The target is a bacterial DUF192 domain-containing protein.

Target sequence: MVLEPEGAPPVEVRVEVADTPAARQRGLMFRRHMPRDAGMLFIFPRAEPRSFWMRNTFLALDILFIGADRRVVGVVEHASPLTDDSRAVEADSQYVLEVHAGFARTHSLSTGTPVRFTGLPEE

Starting antibody Fv, with heavy (HC) and light (LC) chains each numbered sequentially: VH: EVQLVESGGGLVQPGGSLRLSCAASGFTFRNYDMTWVRQAPGKGLEWIGYIKLGSSRAYYASWAKSRSTISRDTSKNTVYLQMGSLRAEDMAVYYCARLVGYNSGRADAWGQGTTVTVSS VL: AIRMTQSPSSFSASTGDRVTITCQASESIEKALSWYQQKPGKAPKLLIYYADLLESGVPSRFSGSGSGTDFTLTISSLQPEDFATYYCAQFNDDYDVQFVFGGGTKVEIK

Here is the predicted structure of the unmutated complex.
Amino acid sequence: MVLEPEGAPPVEVRVEVADTPAARQRGLMFRRHMPRDAGMLFIFPRAEPRSFWMRNTFLALDILFIGADRRVVGVVEHASPLTDDSRAVEADSQYVLEVHAGFARTHSLSTGTPVRFTGLPEE
Amino acid sequence: EVQLVESGGGLVQPGGSLRLSCAASGFTFRNYDMTWVRQAPGKGLEWIGYIKLGSSRAYYASWAKSRSTISRDTSKNTVYLQMGSLRAEDMAVYYCARLVGYNSGRADAWGQGTTVTVSS
Amino acid sequence: AIRMTQSPSSFSASTGDRVTITCQASESIEKALSWYQQKPGKAPKLLIYYADLLESGVPSRFSGSGSGTDFTLTISSLQPEDFATYYCAQFNDDYDVQFVFGGGTKVEIK
């Protein structure tokens, strides 16, 4: 997938897709290693407010919430490993991108950033 | 300490209605989806519905859709269940619970329940 | 809606016994299955999520296994506090939202 921040170069991310209830529940739990240009894309059947937690998640993450219009609607930076507190983004999201912590700042990713999905079966 | 406390149970007549409350404490209430589950005497657990965090969007079991409303008041840390057209089979203990994770379906904290008795 | 069938519906066991409870889903739910314990007059308590992950504070004598349609809860050495009713459950938030419990399995003192 590709993110296109205003005034910065486009960013390509190689994603694993979580598009079933079970795959979304698992997420990145127990992962100790992930390439710097990789992430997980969570796909939901509808745009809704969403919460997350970092239980059993060893990687520190940036989490980008993406609306049905394929624009970033929220960013949580530096989600701490192994925390059970639920945190929420109340703006409606249909997609969630989890990447390494610091990724959003490094690439100037913020609310409103357009997103393109490449190689997905959605046309 | 996470606590959920249900209230509003009691004796109701057939055809009547109920309004149950679930008061939450010890966590950031607005960040959690909340669910209602009931249990008739000597029977198993039966899902009623749940309400999305920070909103009024709710989803219901097919049997409950036509006569149930789940709502929340974030300023009072409270979730509500209203149910009309009560019948004898609605006699149950009603539990609220919180849901965690991305659409997880995992209820990690439960209230003690409130009992609704439907007289015949 | 996906049906959840538990077996047995009840049985008697002694302290120290190895106990096995099964749960079957009518369609594949992958590993999206949870197990709950309920004692008489008490609320349910989450034991296991994602088929085989222990909830915090749950004793290690509890374990879960399975994927797809067939799931098992095991208690390796039954303790006095484990005499209870056990429920499996699944939650589906795709296009047909549902939260479905199994019928329960009651573990009684022999």

All structures and outcomes here are model predictions rather than experimental measurements.

## Step 1: HC G101Q, LC A32V

HC Gly101, in CDR-H3, only grazes the target's Ser51 and Trp53, while LC Ala32 rests against the target's helical Ala22. Swapping both leaves predicted affinity about level, so the parent, the best design so far, stays.

HC Gln101 hydrogen-bonds to target Trp53, and LC Val32 adds contact with target Pro21. Small losses elsewhere may offset these gains.

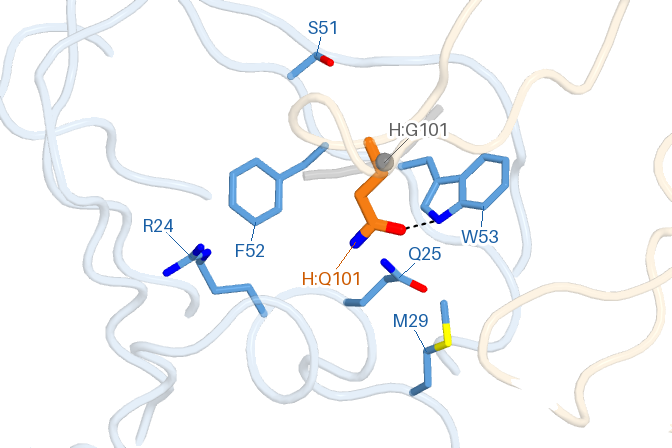
HC G101Q near target Ser51 and Trp53, with the old side chain in gray, the new one in orange and target residues in blue. Dashes in these pictures mark polar contacts in a single prediction; the text goes by what most predictions agree on, which may be fewer bonds.

## Step 2: HC Y102L, LC Y50V

HC Tyr102 sits among the target's Phe42, Phe44, Phe52 and Val96 and hydrogen-bonds to its Glu98. LC Tyr50 lies along target Ala22, Gln25 and Arg26. The variant scores below the parent and is dropped.

HC Leu102 keeps the phenylalanine contacts but loses Val96 and Glu98, and LC Val50 no longer reaches Ala22. Either shortened side chain could be responsible.

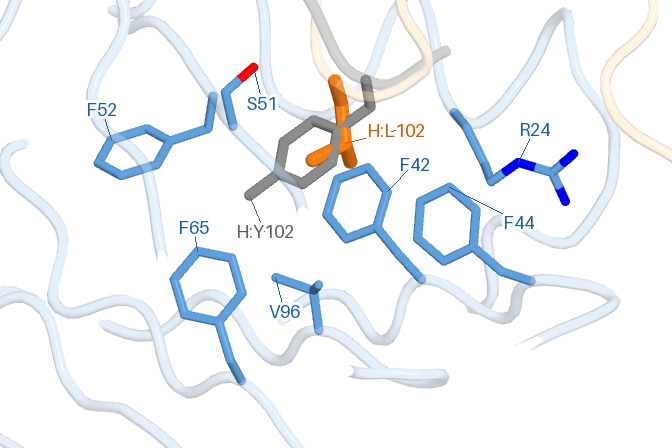
HC Y102L among target Phe42, Phe44, Phe52 and Val96.

## Step 3: HC S104G, LC F91L

HC Ser104 makes a backbone hydrogen bond to target Gln25, and LC Phe91 brushes target Pro21 and Gln25. Predicted affinity rises, and both swaps enter the parent.

Each new residue only skims Gln25, so contacts do not explain the gain. Glycine's flexibility or a less bulky neighbor may help CDR-H3 settle.

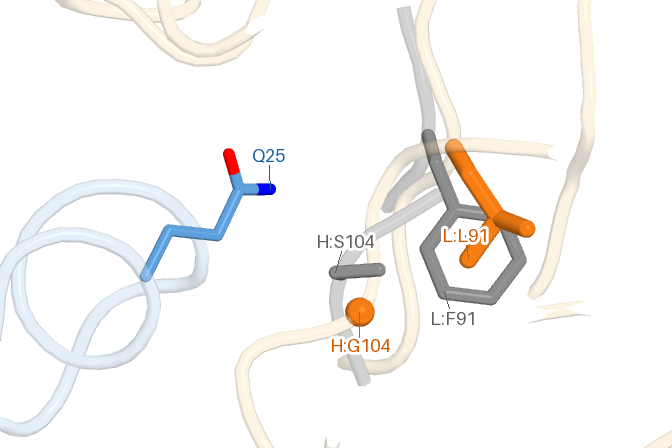
HC S104G and LC F91L beside target Gln25.

## Step 4: HC N31S, LC E55L

HC Asn31 hydrogen-bonds with target Ser51 and Ser86 and lies against the loop from Ser86 to Ala88. LC Glu55 forms a salt bridge with target Arg55. The pair is predicted to destabilize the complex and is not kept.

Both replacements make only faint contact. Serine is probably too short, and leucine has no charge to offer arginine, though their costs cannot be separated.

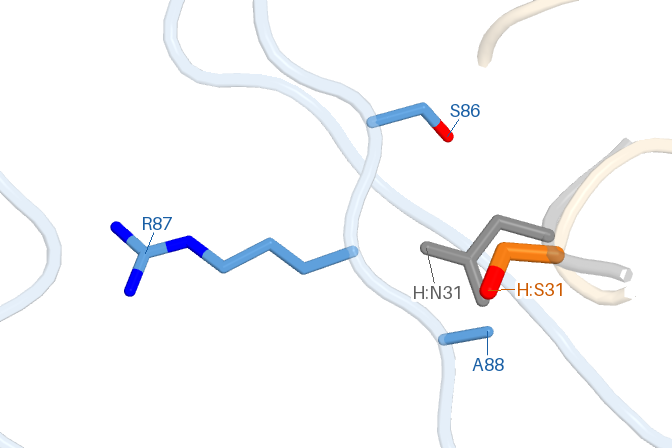
HC N31S next to target Ser86, Arg87 and Ala88.

## Step 5: HC R57Y, LC L53K

HC Arg57, in CDR-H2, hydrogen-bonds to the target's Ala47 backbone, touches its Glu48 and forms a salt bridge with its Asp92. LC Leu53 leans on target Phe30. This design is predicted to bind more weakly, so the parent stands.

HC Tyr57 covers Glu48, Pro49 and Asp92, trading the salt bridge for a hydrogen bond. LC Lys53 still meets Phe30, but a charged residue may suit that hydrophobic ring less well.

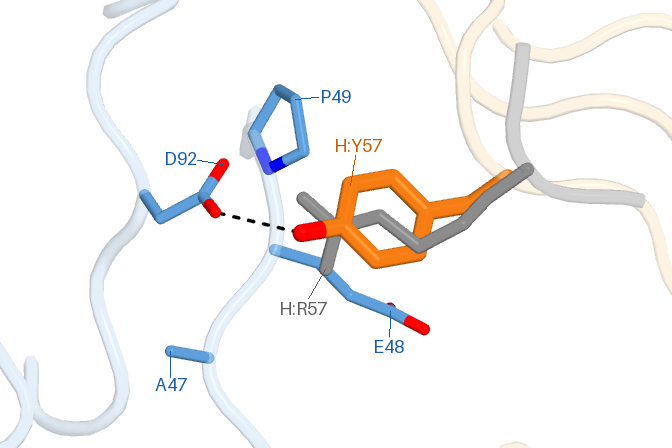
HC R57Y with target Ala47, Glu48, Pro49 and Asp92.

## Step 6: LC Y95I

LC Tyr95, in CDR-L3, rests on target Pro45. The swap has little effect on predicted binding and is set aside.

LC Ile95 makes only glancing contact with target Pro45 and Arg46, which suggests that the ring contributes little.

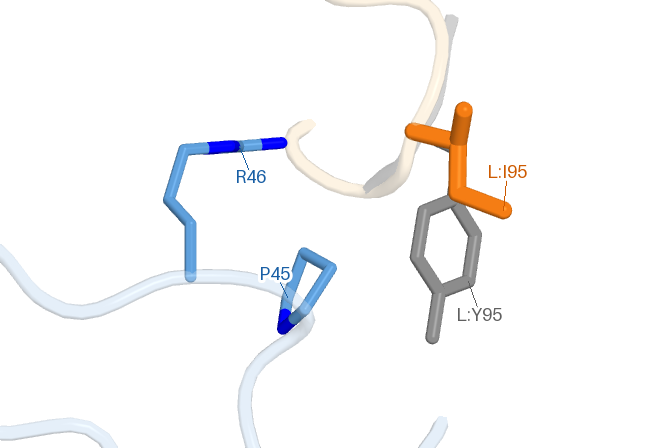
LC Y95I near target Pro45 and Arg46.

## Step 7: HC R57Y/Y102K

HC Arg57 again starts with its contacts to target Ala47, Glu48 and Asp92. HC Tyr102 nestles among the target's phenylalanines, hydrogen-bonding to its Glu98 and Ser51 backbone. Together the swaps are predicted to boost binding, giving a new parent.

HC Tyr57 behaves as in step 5. HC Lys102 lays its hydrocarbon stem against target Phe42, Phe52 and Trp53 and forms a salt bridge with Glu98, while HC Asn103 gains a backbone pairing with Ser51. Lysine plausibly suits an aromatic pocket containing an acid, but neither swap is tested alone.

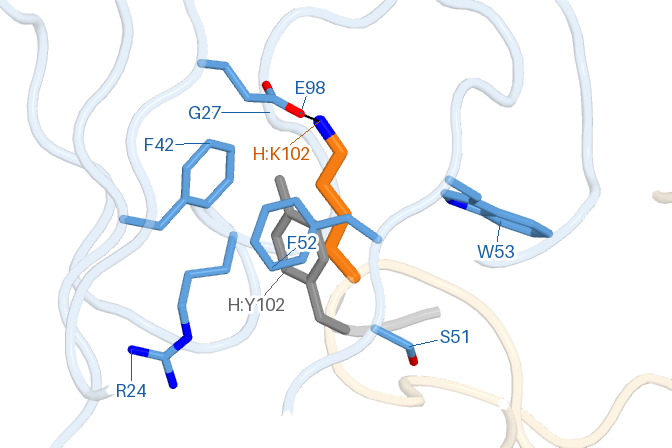
HC Y102K among target Phe42, Phe52, Trp53 and Glu98.

## Step 8: LC D93A/D94L

Both CDR-L3 aspartates form salt bridges with target Arg24 and use their backbones to hydrogen-bond with target Arg46. LC Asp94 also touches target Pro21. Predicted affinity falls sharply, and the parent is retained.

LC Ala93 and Leu94 keep only contact with Pro21, and HC Asn103 loses its hold on target Phe44 and Arg50. The acidic pair probably anchors this loop to a positively charged patch.

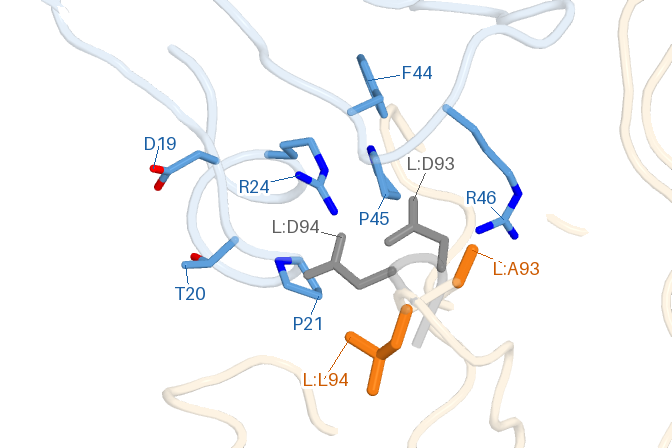
LC D93A/D94L facing target Pro21, Arg24 and Arg46.

## Step 9: HC G101S, LC K31H

HC Gly101 lightly touches target Ser51 and Trp53, and LC Lys31 just reaches target Ala22. The variant scores far below the parent and is discarded.

The new side chains are equally peripheral, so direct contacts explain little. HC Asn103 does lose its backbone pairing with Ser51, hinting at a shift in CDR-H3. Size alone is an unlikely cause, since the earlier parent accepts glutamine at HC 101.

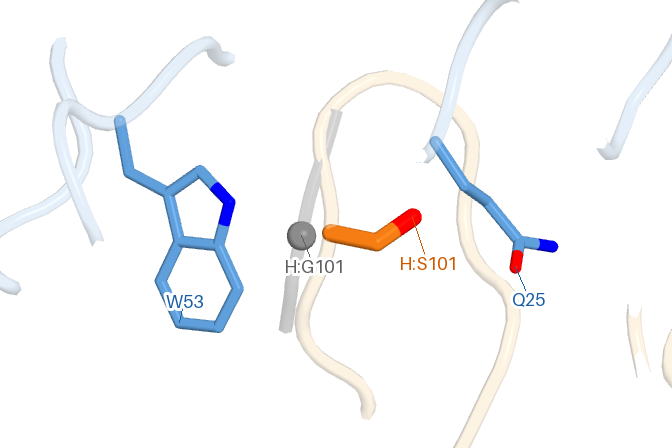
HC G101S near target Gln25 and Trp53.

## Step 10: HC Y57N/G101Y

HC Tyr57 covers target Glu48 and Pro49 and hydrogen-bonds to target Asp92, while HC Gly101 sits near target Ser51 and Trp53. These swaps are predicted to diminish binding greatly and go no further.

The variant cannot be placed reliably on the target, so its contacts are unknown. Lost packing at HC 57 and a rigid ring disturbing CDR-H3 are both possibilities.

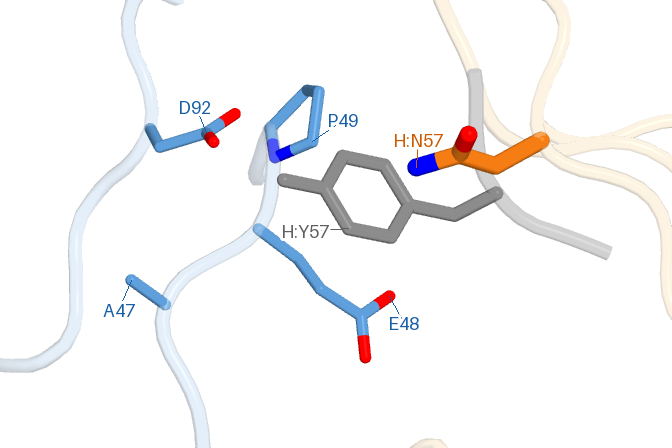
HC Y57N with target Glu48, Pro49 and Asp92.

## Step 11: HC Y32F, LC D93F

HC Tyr32 touches target Ser86 and hydrogen-bonds to its backbone. LC Asp93 engages target Arg24 and Arg46. Predicted affinity falls, so neither swap is kept.

HC Phe32 still touches Ser86 but lacks the bonding hydroxyl. LC Phe93 preserves the backbone bond to Arg46 and gives up the Arg24 salt bridge. Either lost polar interaction could matter, and the latter would agree with step 8.

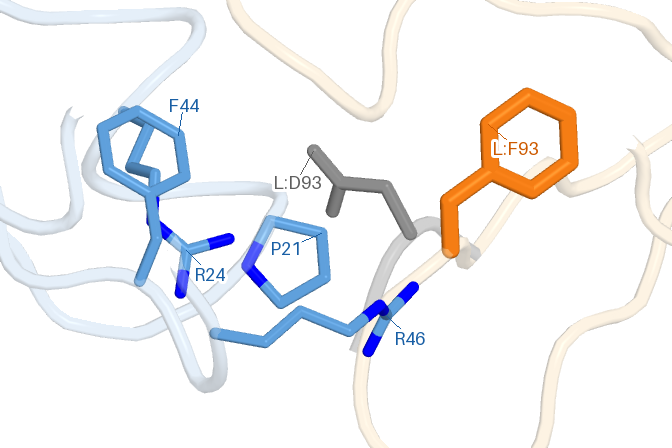
LC D93F beside target Arg24 and Arg46.

## Step 12: HC R106Q

HC Arg106, in CDR-H3, lies against target Trp53. This single swap is predicted to stabilize the complex and joins the parent.

HC Gln106 hardly meets Trp53, but HC Gly101 now forms a backbone-to-backbone hydrogen bond with it. Removing a long, charged side chain may let the loop seat more closely.

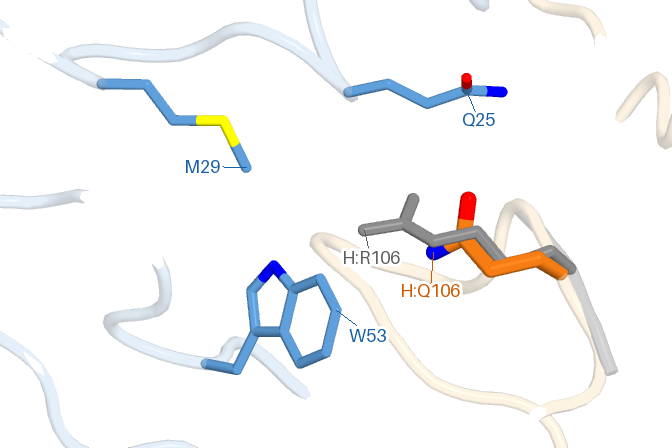
HC R106Q near target Gln25, Met29 and Trp53.

## Step 13: HC K102T

HC Lys102 contacts target Phe42, Phe52 and Trp53 and pairs with target Glu98. The variant scores about level with the parent, which stays.

HC Thr102 touches target Arg24, Phe42 and Phe52. The Glu98 salt bridge disappears, as do the HC Gly101 bond to Trp53 and the HC Lys52 salt bridge to target Glu48. These interactions therefore seem dispensable here, which cautions against explaining steps 7 and 12 by single bonds.

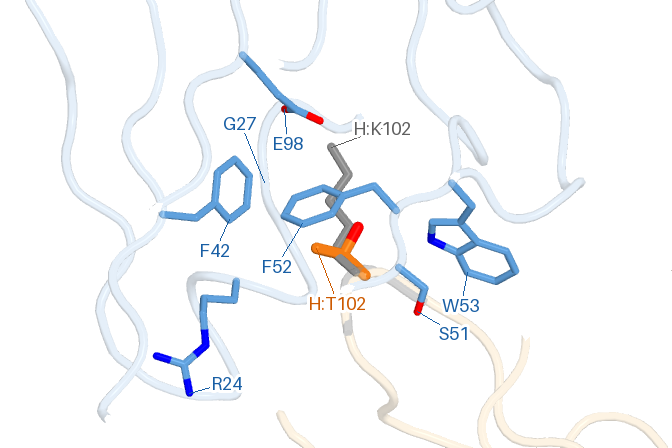
HC K102T among target Arg24, Phe42, Phe52 and Glu98.

## Step 14: HC G101M, LC E30W

HC Gly101 pairs with the backbone of target Trp53. LC Glu30 hydrogen-bonds to target Thr20 and touches target Ala22. The design is predicted to bind much more weakly and is dropped.

HC Met101 finds no lasting contact, and LC Trp30 lies against target Pro21 and Ala22 without the Thr20 bond. HC Lys102 and Asn103 also lose target Phe42 and Phe44, respectively, suggesting that one or both bulky residues displace CDR-H3.

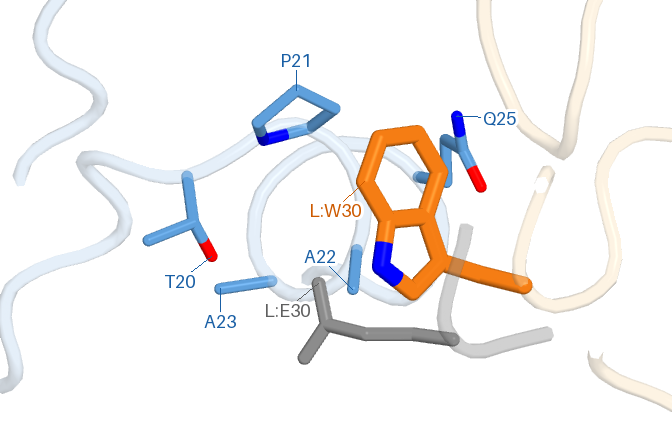
LC E30W beside target Thr20, Pro21 and Ala22.

## Step 15: HC Y32H

HC Tyr32 rests on target Ser86 and hydrogen-bonds to its backbone. Predicted affinity holds steady, and the parent keeps tyrosine.

HC His32 both touches and hydrogen-bonds to Ser86. Unlike the phenylalanine of step 11, it remains a polar ring, which may be all this position needs.

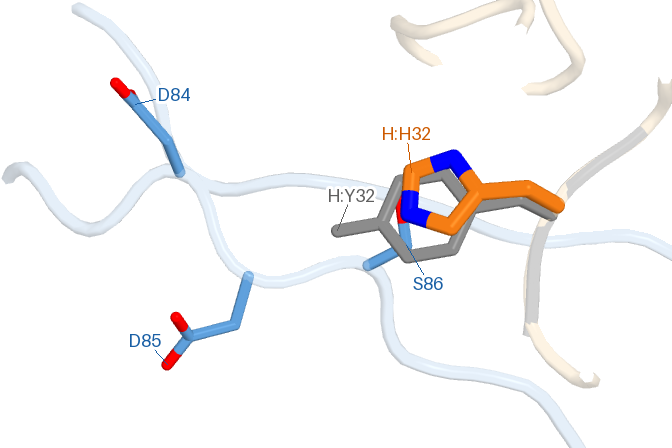
HC Y32H next to target Asp84, Asp85 and Ser86.

## Step 16: LC Y50S

LC Tyr50, in CDR-L2, lies along the target helix at Ala22, Gln25 and Arg26. The swap makes no clear difference to predicted binding and is not adopted.

LC Ser50 only skims Gln25, but the backbones of HC Lys102 and Gly104 gain hydrogen bonds to that residue, perhaps compensating. The ring's dispensability here points tentatively to HC Y102L as the costlier swap in step 2.

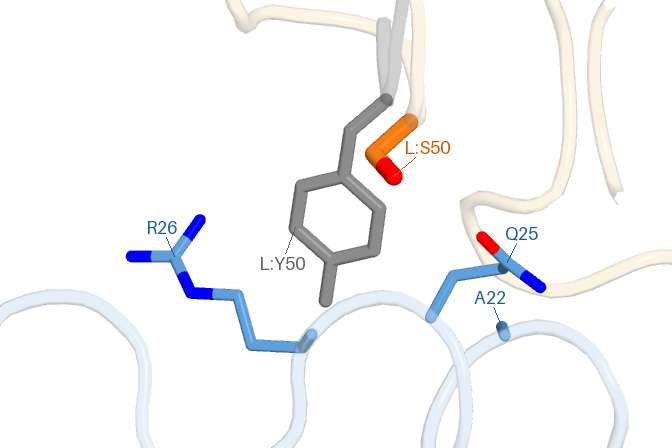
LC Y50S near target Ala22, Gln25 and Arg26.

## What the predictions favor

The best design comes from step 12 and carries HC R57Y/Y102K/S104G/R106Q and LC F91L. It is predicted to bind far more tightly than the starting antibody, with a confidently modelled interface.

Final sequence: VH: EVQLVESGGGLVQPGGSLRLSCAASGFTFRNYDMTWVRQAPGKGLEWIGYIKLGSSYAYYASWAKSRSTISRDTSKNTVYLQMGSLRAEDMAVYYCARLVGKNGGQADAWGQGTTVTVSS VL: AIRMTQSPSSFSASTGDRVTITCQASESIEKALSWYQQKPGKAPKLLIYYADLLESGVPSRFSGSGSGTDFTLTISSLQPEDFATYYCAQLNDDYDVQFVFGGGTKVEIK

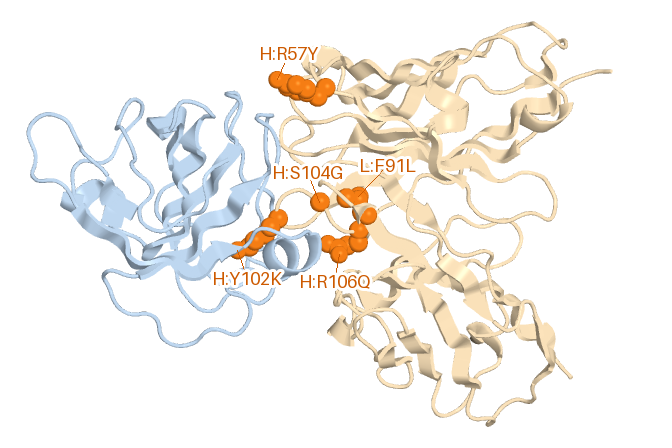
The whole final complex, with the target in pale blue, the binder in pale orange and side chains that differ from the start as orange spheres.

At the center, the predictions favor a CDR-H3 that reaches target Phe42, Phe44 and Phe52 while its backbone pairs with the stretch from Ser51 to Trp53. Lysine and threonine serve about equally at HC 102, and glutamine is preferred to arginine at HC 106. Glycine at HC 104 and leucine at LC 91 are favored as a pair. Glycine is the safest choice at HC 101, although every swap there comes with a second change.

Around this center, the models favor polar partners: aspartates at LC 93 and 94 for target Arg24 and Arg46, asparagine at HC 31 and a hydrogen-bonding ring at HC 32 for target Ser86, and glutamates at LC 30 and 55 for target Thr20 and Arg55. Tyrosine at HC 57 fits over target Glu48, Pro49 and Asp92, and leucine at LC 53 appears to suit target Phe30. Much of this evidence comes from paired swaps, while single swaps show that LC 50 and 95 can do without their rings.

The main thing to avoid is replacing these polar partners with hydrophobic side chains, especially the CDR-L3 aspartates. Predicted binding falls in every step that makes such a trade.